# Substitutions in a minibinder against O-acetyl-ADP-ribose deacetylase

The target was O-acetyl-ADP-ribose deacetylase, with the sequence: MEIKIQPGDITQVEADAIVNAANSTLLGGGGVDGAIHRVGGPEILAATKELRATVLPDGLPAGQAVATTAGKLPARWVIHTVGPVYSTSEDRSHILASAYRESLKVAADLGATTVAFPAISAGVYGWPMDDAARIAVETVTETLSESEMNITVIFVPFGERATAAFERAVANLEERQ

The starting minibinder had the sequence: MTEEELKKEVEKRLKKEGIITEKLEVAAVKILPDGSLAAIATRKPSKDDPKKRRVYVLIIFKFER

Co-folded model of the target and the binder:
Amino acid sequence: MEIKIQPGDITQVEADAIVNAANSTLLGGGGVDGAIHRVGGPEILAATKELRATVLPDGLPAGQAVATTAGKLPARWVIHTVGPVYSTSEDRSHILASAYRESLKVAADLGATTVAFPAISAGVYGWPMDDAARIAVETVTETLSESEMNITVIFVPFGERATAAFERAVANLEERQ
Amino acid sequence: MTEEELKKEVEKRLKKEGIITEKLEVAAVKILPDGSLAAIATRKPSKDDPKKRRVYVLIIFKFER
């Protein structure tokens, strides 16, 4: 199957595209976003600033994705996407799914054949890890199948809990297929 | 050279070098103060793609010639 789980530091994963769990400003942050900017170097921020100055003056809406140069990362591109903040009063699952789907569409448009994803929205944005992993795996599997994309997806969970959640999500989906 | 002619020349070069695919077109080109080129590519319109879905790729490279 063309879905892999590779726990660890996403900035060290070799792929055609590395997905950044960004915020809507595209101007950097903590967690994965901070690591991507630190390791990738200043060219990534220069590119996102230019996007903000030209086509995204109000920032990148949650559920959308854009790409930039990858700087010094071991990739050709960084795909920046914004996941939703978790809410118990509003079901935002479709926005989280859109972040994965739109990132894959961007990757396909670029001709990327390997794409690495962090666990979007599962950190500071507060998504329960099992639910975030389920949405990620289901959405990626559906998108790859429906669009016949020739892409290998690499999920890059950080830590044992995240890793186990993604492994469960893949196992559960494979039982249904 | 017109702006449209420049966009098409940049688009042709980026496709030839494999930096973007045939699915993308160059929507804007800007020469930055240091002489590098910023090109913004976006998804070509299609009947199956709602006009509101945008794919933006920003590419910065040296324009040494």
């Amino acid at each position: 199957m063309e879905i892999k789980i590779q726990p660890g530091d996403i900035t060290q994963v070799e792929a055609d595209a590395i997905v950044n769990a960004a915020n809507s400003t595209l101007l950097g942050g903590g967690g994965v976003d901070g690591a991507i900017h630190r390791v990738g170097g200043p060219e990534i921020l220069a590119a996102t600033k230019e996007l903000r100055a030209t086509v995204l003056p109000d920032g990148l809406p949650a559920g959308q994705a854009v790409a930039t140069t990858a700087g010094k990362l071991p990739a050709r591109w960084v795909i920046h996407t914004v996941g939703p903040v978790y809410s118990t009063s509003e079901d935002r699952s479709h926005i989280l799914a859109s972040a994965y789907r739109e990132s894959l569409k961007v990757a396909a448009d670029l001709g990327a054949t390997t794409v690495a994803f962090p666990a979007i929205s599962a950190g500071v944005y507060g998504w329960p890890m099992d639910d975030a992993a389920r949405i990620a795996v289901e959405t990626v599997t559906e998108t790859l199948s429906e669009s016949e994309m020739n892409i290998t997806v690499i999920f890059v969970p950080f830590g044992e809990r995240a890793t186990a959640a993604f492994e469960r999500a893949v196992a559960n989906l494979e039982e249904r297929q | 050279m017109t702006e449209e002619e420049l966009k098409k020349e940049v688009e042709k070069r980026l496709k030839k070098e494999g930096i973007i695919t045939e699915k993308l077109e160059v929507a804007a080109v800007k020469i930055l103060p240091d002489g590098s080129l910023a090109a913004i590519a976006t998804r070509k319109p299609s009947k199956d793609d709602p006009k509101k879905r945008r794919v933006y790729v920003l590419i910065i490279f040296k324009f040494e010639r």

All structures and outcomes here were computed from models of the interface rather than measured.

## The binder's strands and their neighbours

The first variant changed K to Q at position 30, where the lysine lay against target E50 in a salt bridge. It was predicted to bind worse than the starting design and was set aside. The complex could not be modelled reliably, but losing the charge pair was a plausible cause.

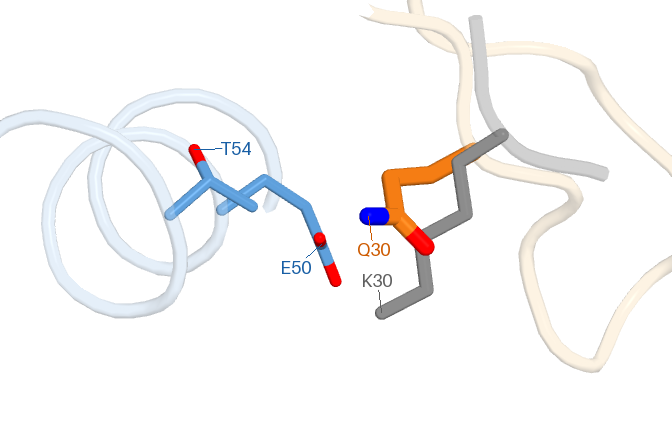
K to Q at position 30, with the old side chain in gray, the new one in orange, and target E50 and T54 in blue. Only one of the repeated predictions is pictured each time, with dashes for its possible hydrogen bonds; the text follows the consensus of the predictions, so the two can differ.

Binder Y56 touched target V55 and V66 and shared a backbone hydrogen bond with A67. Changing Y to I at position 56 was predicted to boost binding, and this became the best design so far. The binder shifted, and isoleucine kept the backbone bond while meeting target V106 and L110, a hydrophobic patch that probably suited it. Binder R54 also gained a salt bridge to target E102.

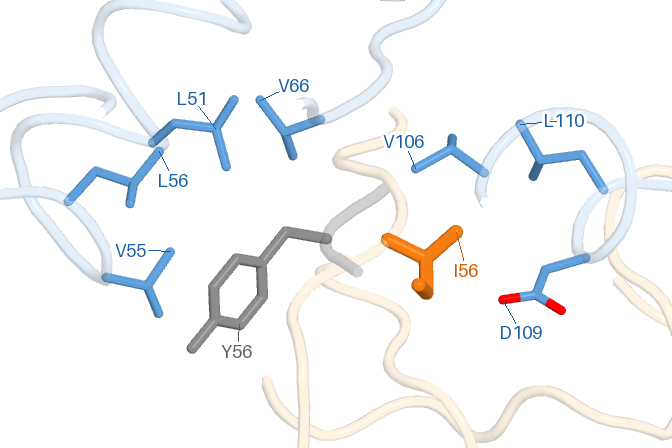
Y to I at position 56, with target V55, V66, V106 and L110.

The next variant combined I to L at position 40, which touched target V55, with V to W at position 57, which rested on target A67, T68 and L110. It scored far below the best design so far and gave no dependable structure. Tryptophan may have been too bulky for valine's site, although neither substitution was tested alone.

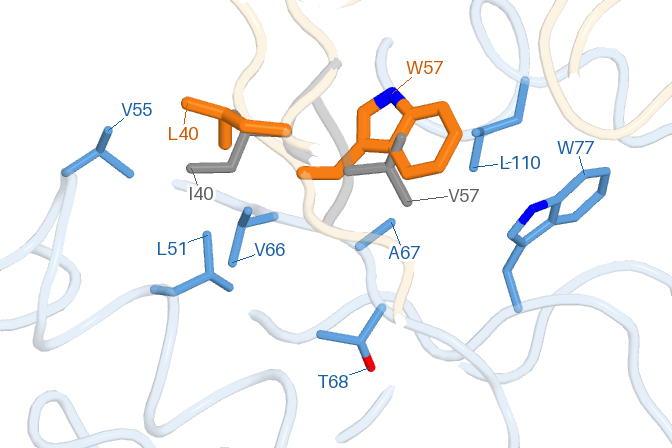
I to L at position 40 and V to W at position 57, with target V55, A67, T68 and L110.

I to Y at position 56, beside target V106 and L110, was paired with L to E at position 58, where leucine contacted target A47, E50 and L51 and formed backbone bonds with A67 and T69. Predicted binding was greatly diminished, and the binder's placement was uncertain. Besides undoing the earlier gain, the pair may have pressed a negative charge against target E50.

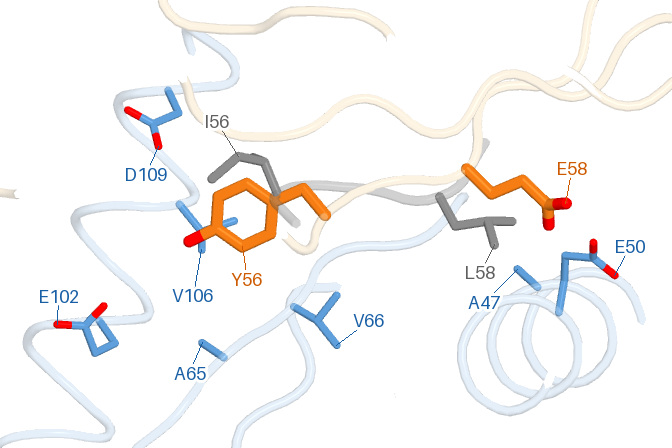
I to Y at position 56 and L to E at position 58, with target A47, E50, V66 and V106.

V to Y at position 57, against target A67, T68 and L110, came with I to Y at position 60, against target A46 and A47. The variant was predicted to bind far worse. No reliable complex emerged, so crowding by either ring remained a conjecture.

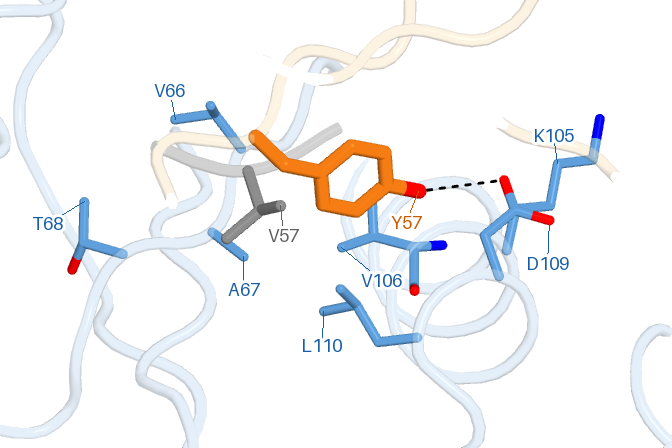
V to Y at position 57, with target A67, T68 and L110.

## Around the target helix bearing E50

L to F at position 32 replaced a leucine that leaned on target E50. This variant scored below the best design so far. The ring only grazed E50, and the salt bridge from binder R54 to target E102 passed to binder R53, suggesting a less favourable seating of the binder.

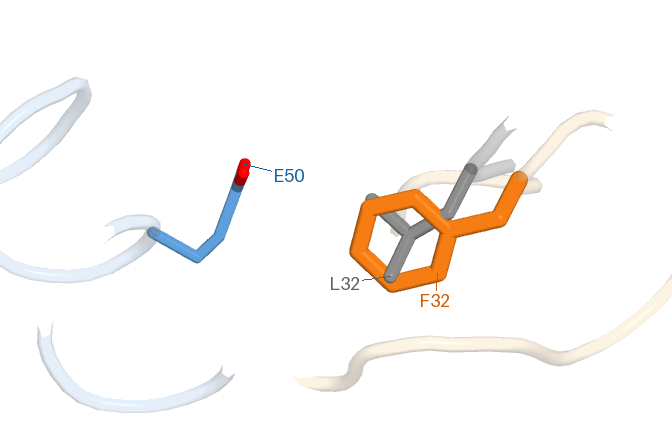
L to F at position 32, with target E50.

R to Y at position 43, the salt-bridge partner of target D109, was combined with L to G at position 58, which covered target A47, E50 and L51. Together they were predicted to diminish binding. Tyrosine made a hydrogen bond to D109, while glycine retained only the backbone bonds. Either the lost charge pair or the lost packing could have been responsible.

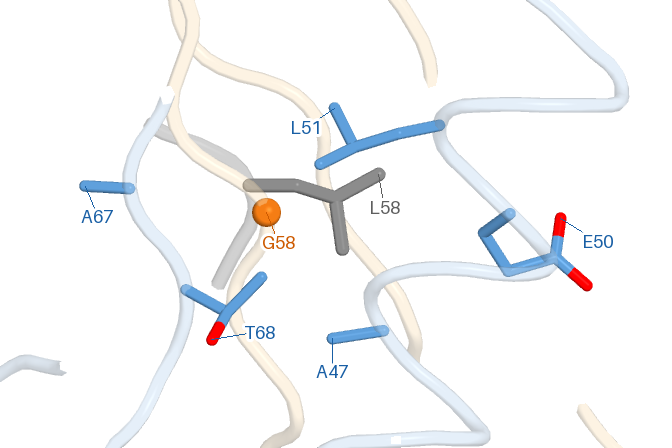
L to G at position 58, with target A47, E50 and L51.

Binder I60 sat against target A46 and A47. With I to T at position 60, the design was predicted to bind worse. Threonine made no lasting contact, probably being too small and polar to cover the two alanines.

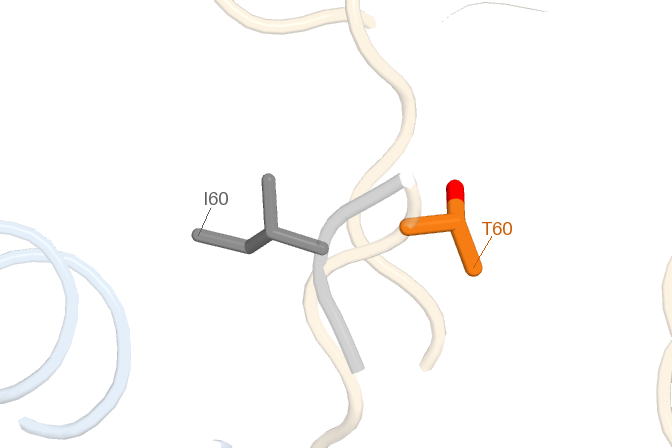
I to T at position 60, with the old binder overlaid on the new pose and no target residue near enough to draw.

I to Q at position 19, in a loop that brushed target R76 and W77, accompanied L to R at position 58, beside target A47, E50 and L51. The pair scored far below the best design so far and could not be placed with confidence. Arginine's charge may have been costly to bury, though the glutamine could also have contributed.

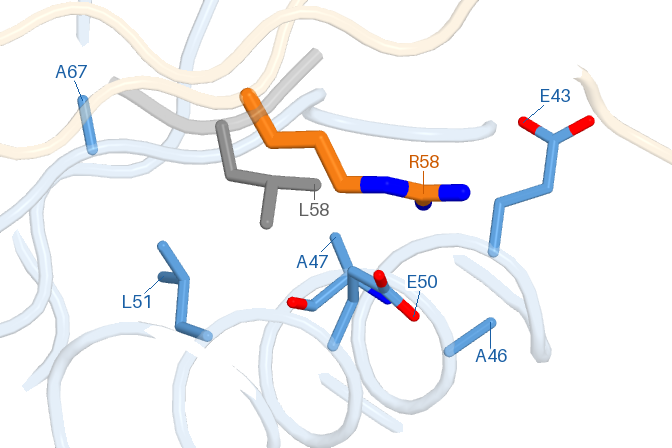
L to R at position 58, with target A47, E50 and L51.

L to M at position 58, facing the same helix, was tried with T to S at position 21, where threonine touched target L110 and hydrogen-bonded to the backbone of D109. The variant was predicted to bind far better and became the best design so far. Serine kept the hydrogen bond but left L110, methionine kept all of leucine's partners, and binder I19 gained a backbone hydrogen bond to target W77. Flexible methionine may have fitted the helix more comfortably, but the credit could not be divided.

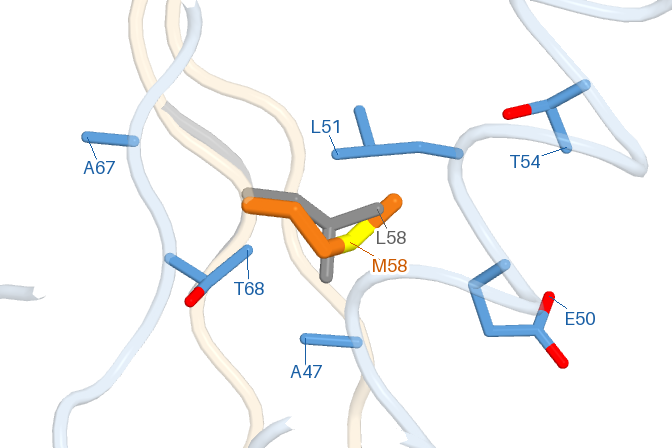
L to M at position 58, with target A47, E50, L51 and T54.

A to I at position 28 enlarged a residue that had no consistent target contact. Predicted binding was essentially unchanged, and alanine was retained. Isoleucine only just reached target T54 and V55, apparently too lightly to matter.

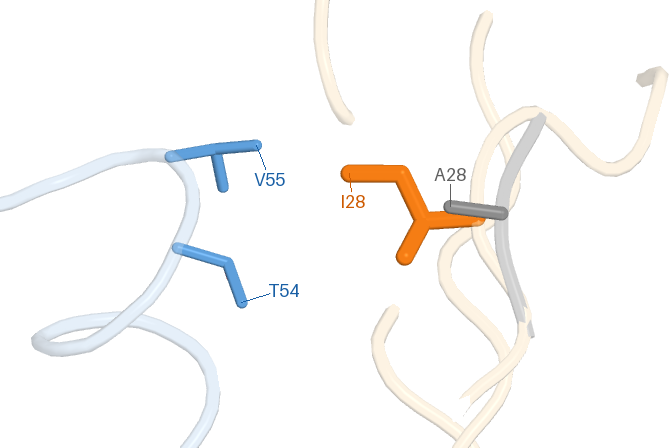
A to I at position 28, with target T54 and V55.

## The rim of the interface

K to H at position 23, which skimmed target A108 and D109, was joined by L to Y at position 32, which lay on target E50. They were predicted to diminish binding sharply. Histidine hydrogen-bonded to D109 and tyrosine to E50, while target W77 gained packing contacts but lost its bond to binder I19. That loss, or another aromatic ring at position 32, may have outweighed the additions.

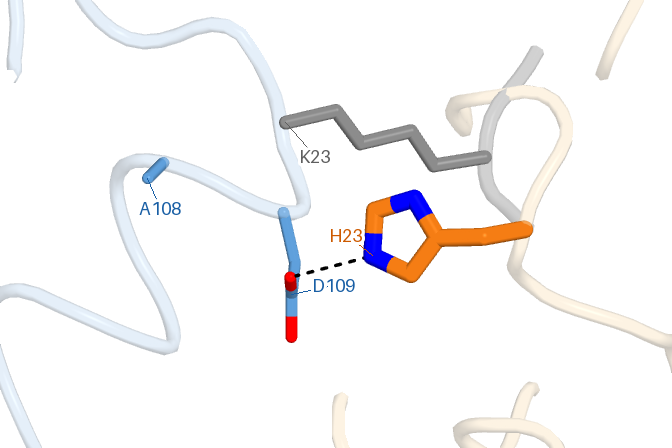
K to H at position 23, with target A108 and D109.

Another variant made L to R at position 32, again beside target E50, and R to Y at position 53, which had no stable partner. It scored about level with the best design so far and was not kept. Arginine formed a salt bridge with E50, perhaps merely compensating for leucine's packing, and tyrosine stayed unengaged.

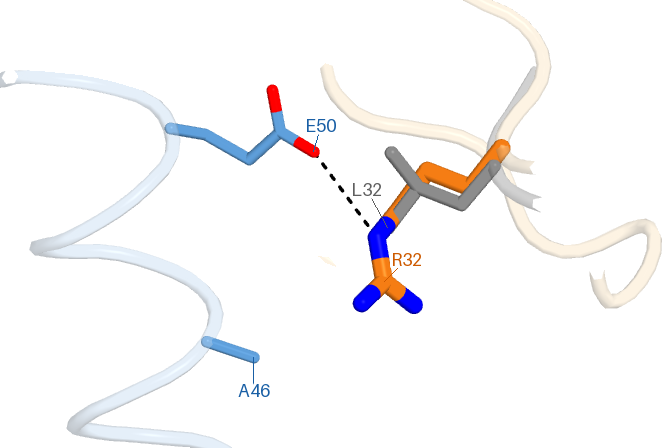
L to R at position 32, with target A46 and E50.

I to L at position 19, whose backbone bonded to target W77, was coupled with R to K at position 43, salt-bridged to target D109. The pair was predicted to boost binding and was carried forward. Both interactions persisted, and binder I40 lost contact with target V55, so the contacts did not explain the gain.

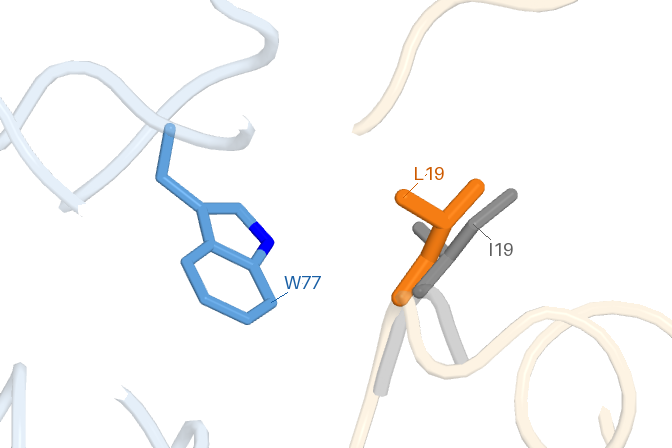
I to L at position 19, with target W77.

L to H at position 37 and K to E at position 62 altered residues without sustained target contacts. The variant was predicted to bind about as well and was not adopted. Neither new side chain engaged the target, which probably explained the tolerance.

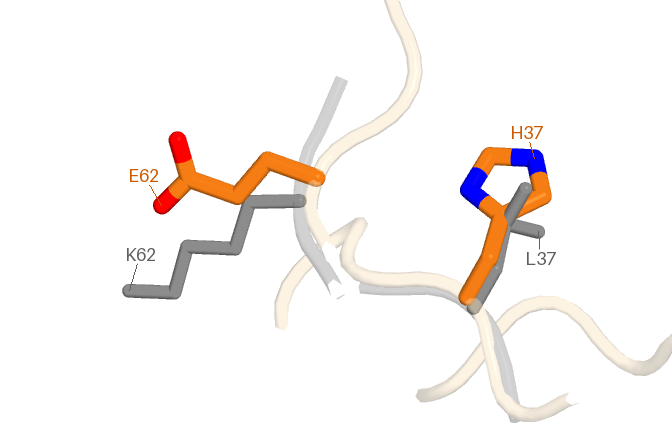
L to H at position 37 and K to E at position 62, with no target residue near enough to draw.

## The paired strand and its flanks

R to H at position 54, salt-bridged to target E102, was tested with V to Y at position 57, on target A67, T68 and L110. This variant scored far below the best design so far. Histidine lost the salt bridge, and tyrosine kept A67 and L110 but not T68. Both losses may have mattered.

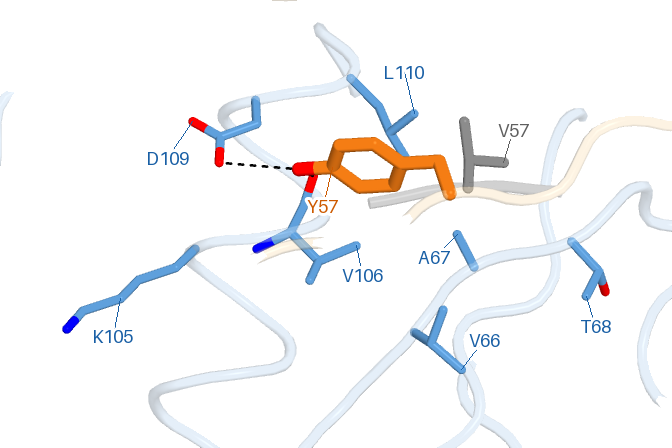
V to Y at position 57, with target A67, T68 and L110.

E to M at position 17, a helical site without a regular target partner, came with L to Y at position 24, which lightly touched target D109 and L110. The design was predicted to bind much worse. Methionine remained unengaged and tyrosine settled against D109, leaving no clear explanation in the contacts.

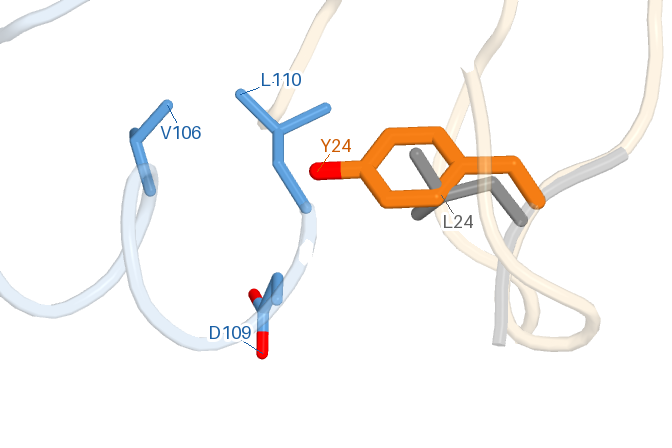
L to Y at position 24, with target V106, D109 and L110.

L to K at position 19, backbone-bonded to target W77, was combined with M to A at position 58, against target A47, E50 and L51. The variant scored on a par with the best design so far, which was retained. The backbone bonds survived, and alanine still touched A47 and L51. Binder A38 and I40 now met target E50 and L51, respectively, possibly making up for the smaller side chain.

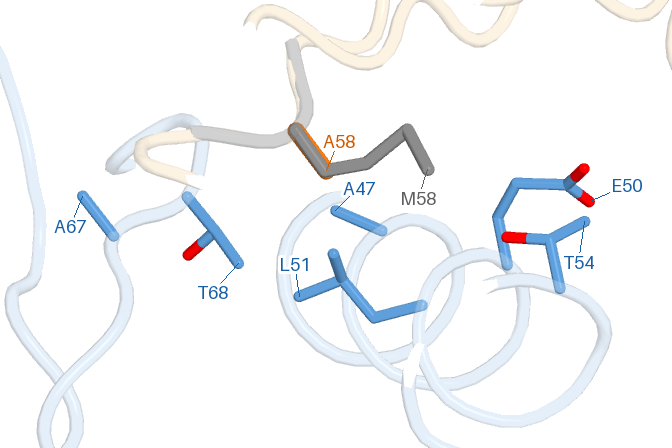
M to A at position 58, with target A47, E50 and L51.

## The interface as a whole

The best design overall carried I to L at position 19, T to S at position 21, R to K at position 43, Y to I at position 56 and L to M at position 58. It was predicted to bind far better than the starting design.

Its sequence was: MTEEELKKEVEKRLKKEGLISEKLEVAAVKILPDGSLAAIATKKPSKDDPKKRRVIVMIIFKFER

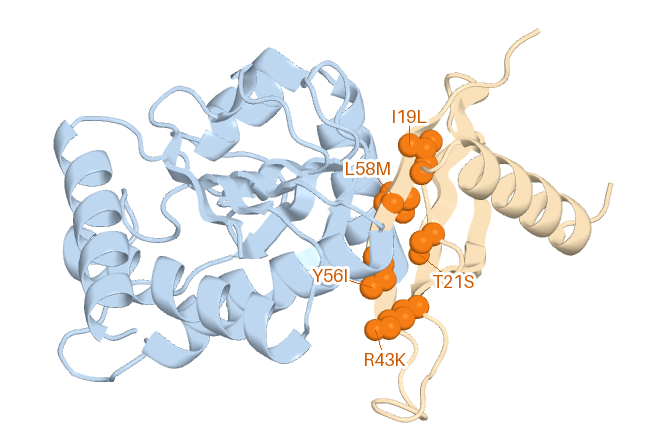
The final complex, with the target in pale blue, the binder in pale orange and side chains that differ from the start as orange spheres.

The predictions favoured a binder strand paired through its backbone with target A67 and T69 and lined with nonaromatic hydrophobic side chains. These were isoleucine at 56 and valine at 57 towards target L110, methionine at 58 against target A47, E50 and L51, and isoleucine at 60 over target A46 and A47. Alanine at 58 was tolerated in one combination.

Around that strand, the favoured design set binder K30, K43 and R54 opposite target E50, D109 and E102, respectively, while binder G18, L19 and S21 hydrogen-bonded to target R76, W77 and D109. Single substitutions argued against glutamine at 30, phenylalanine at 32, tyrosine at 56 and threonine at 60. Less certainly, because they appeared only in paired substitutions, the predictions also disfavoured aromatic rings at 57 and either charge at 58.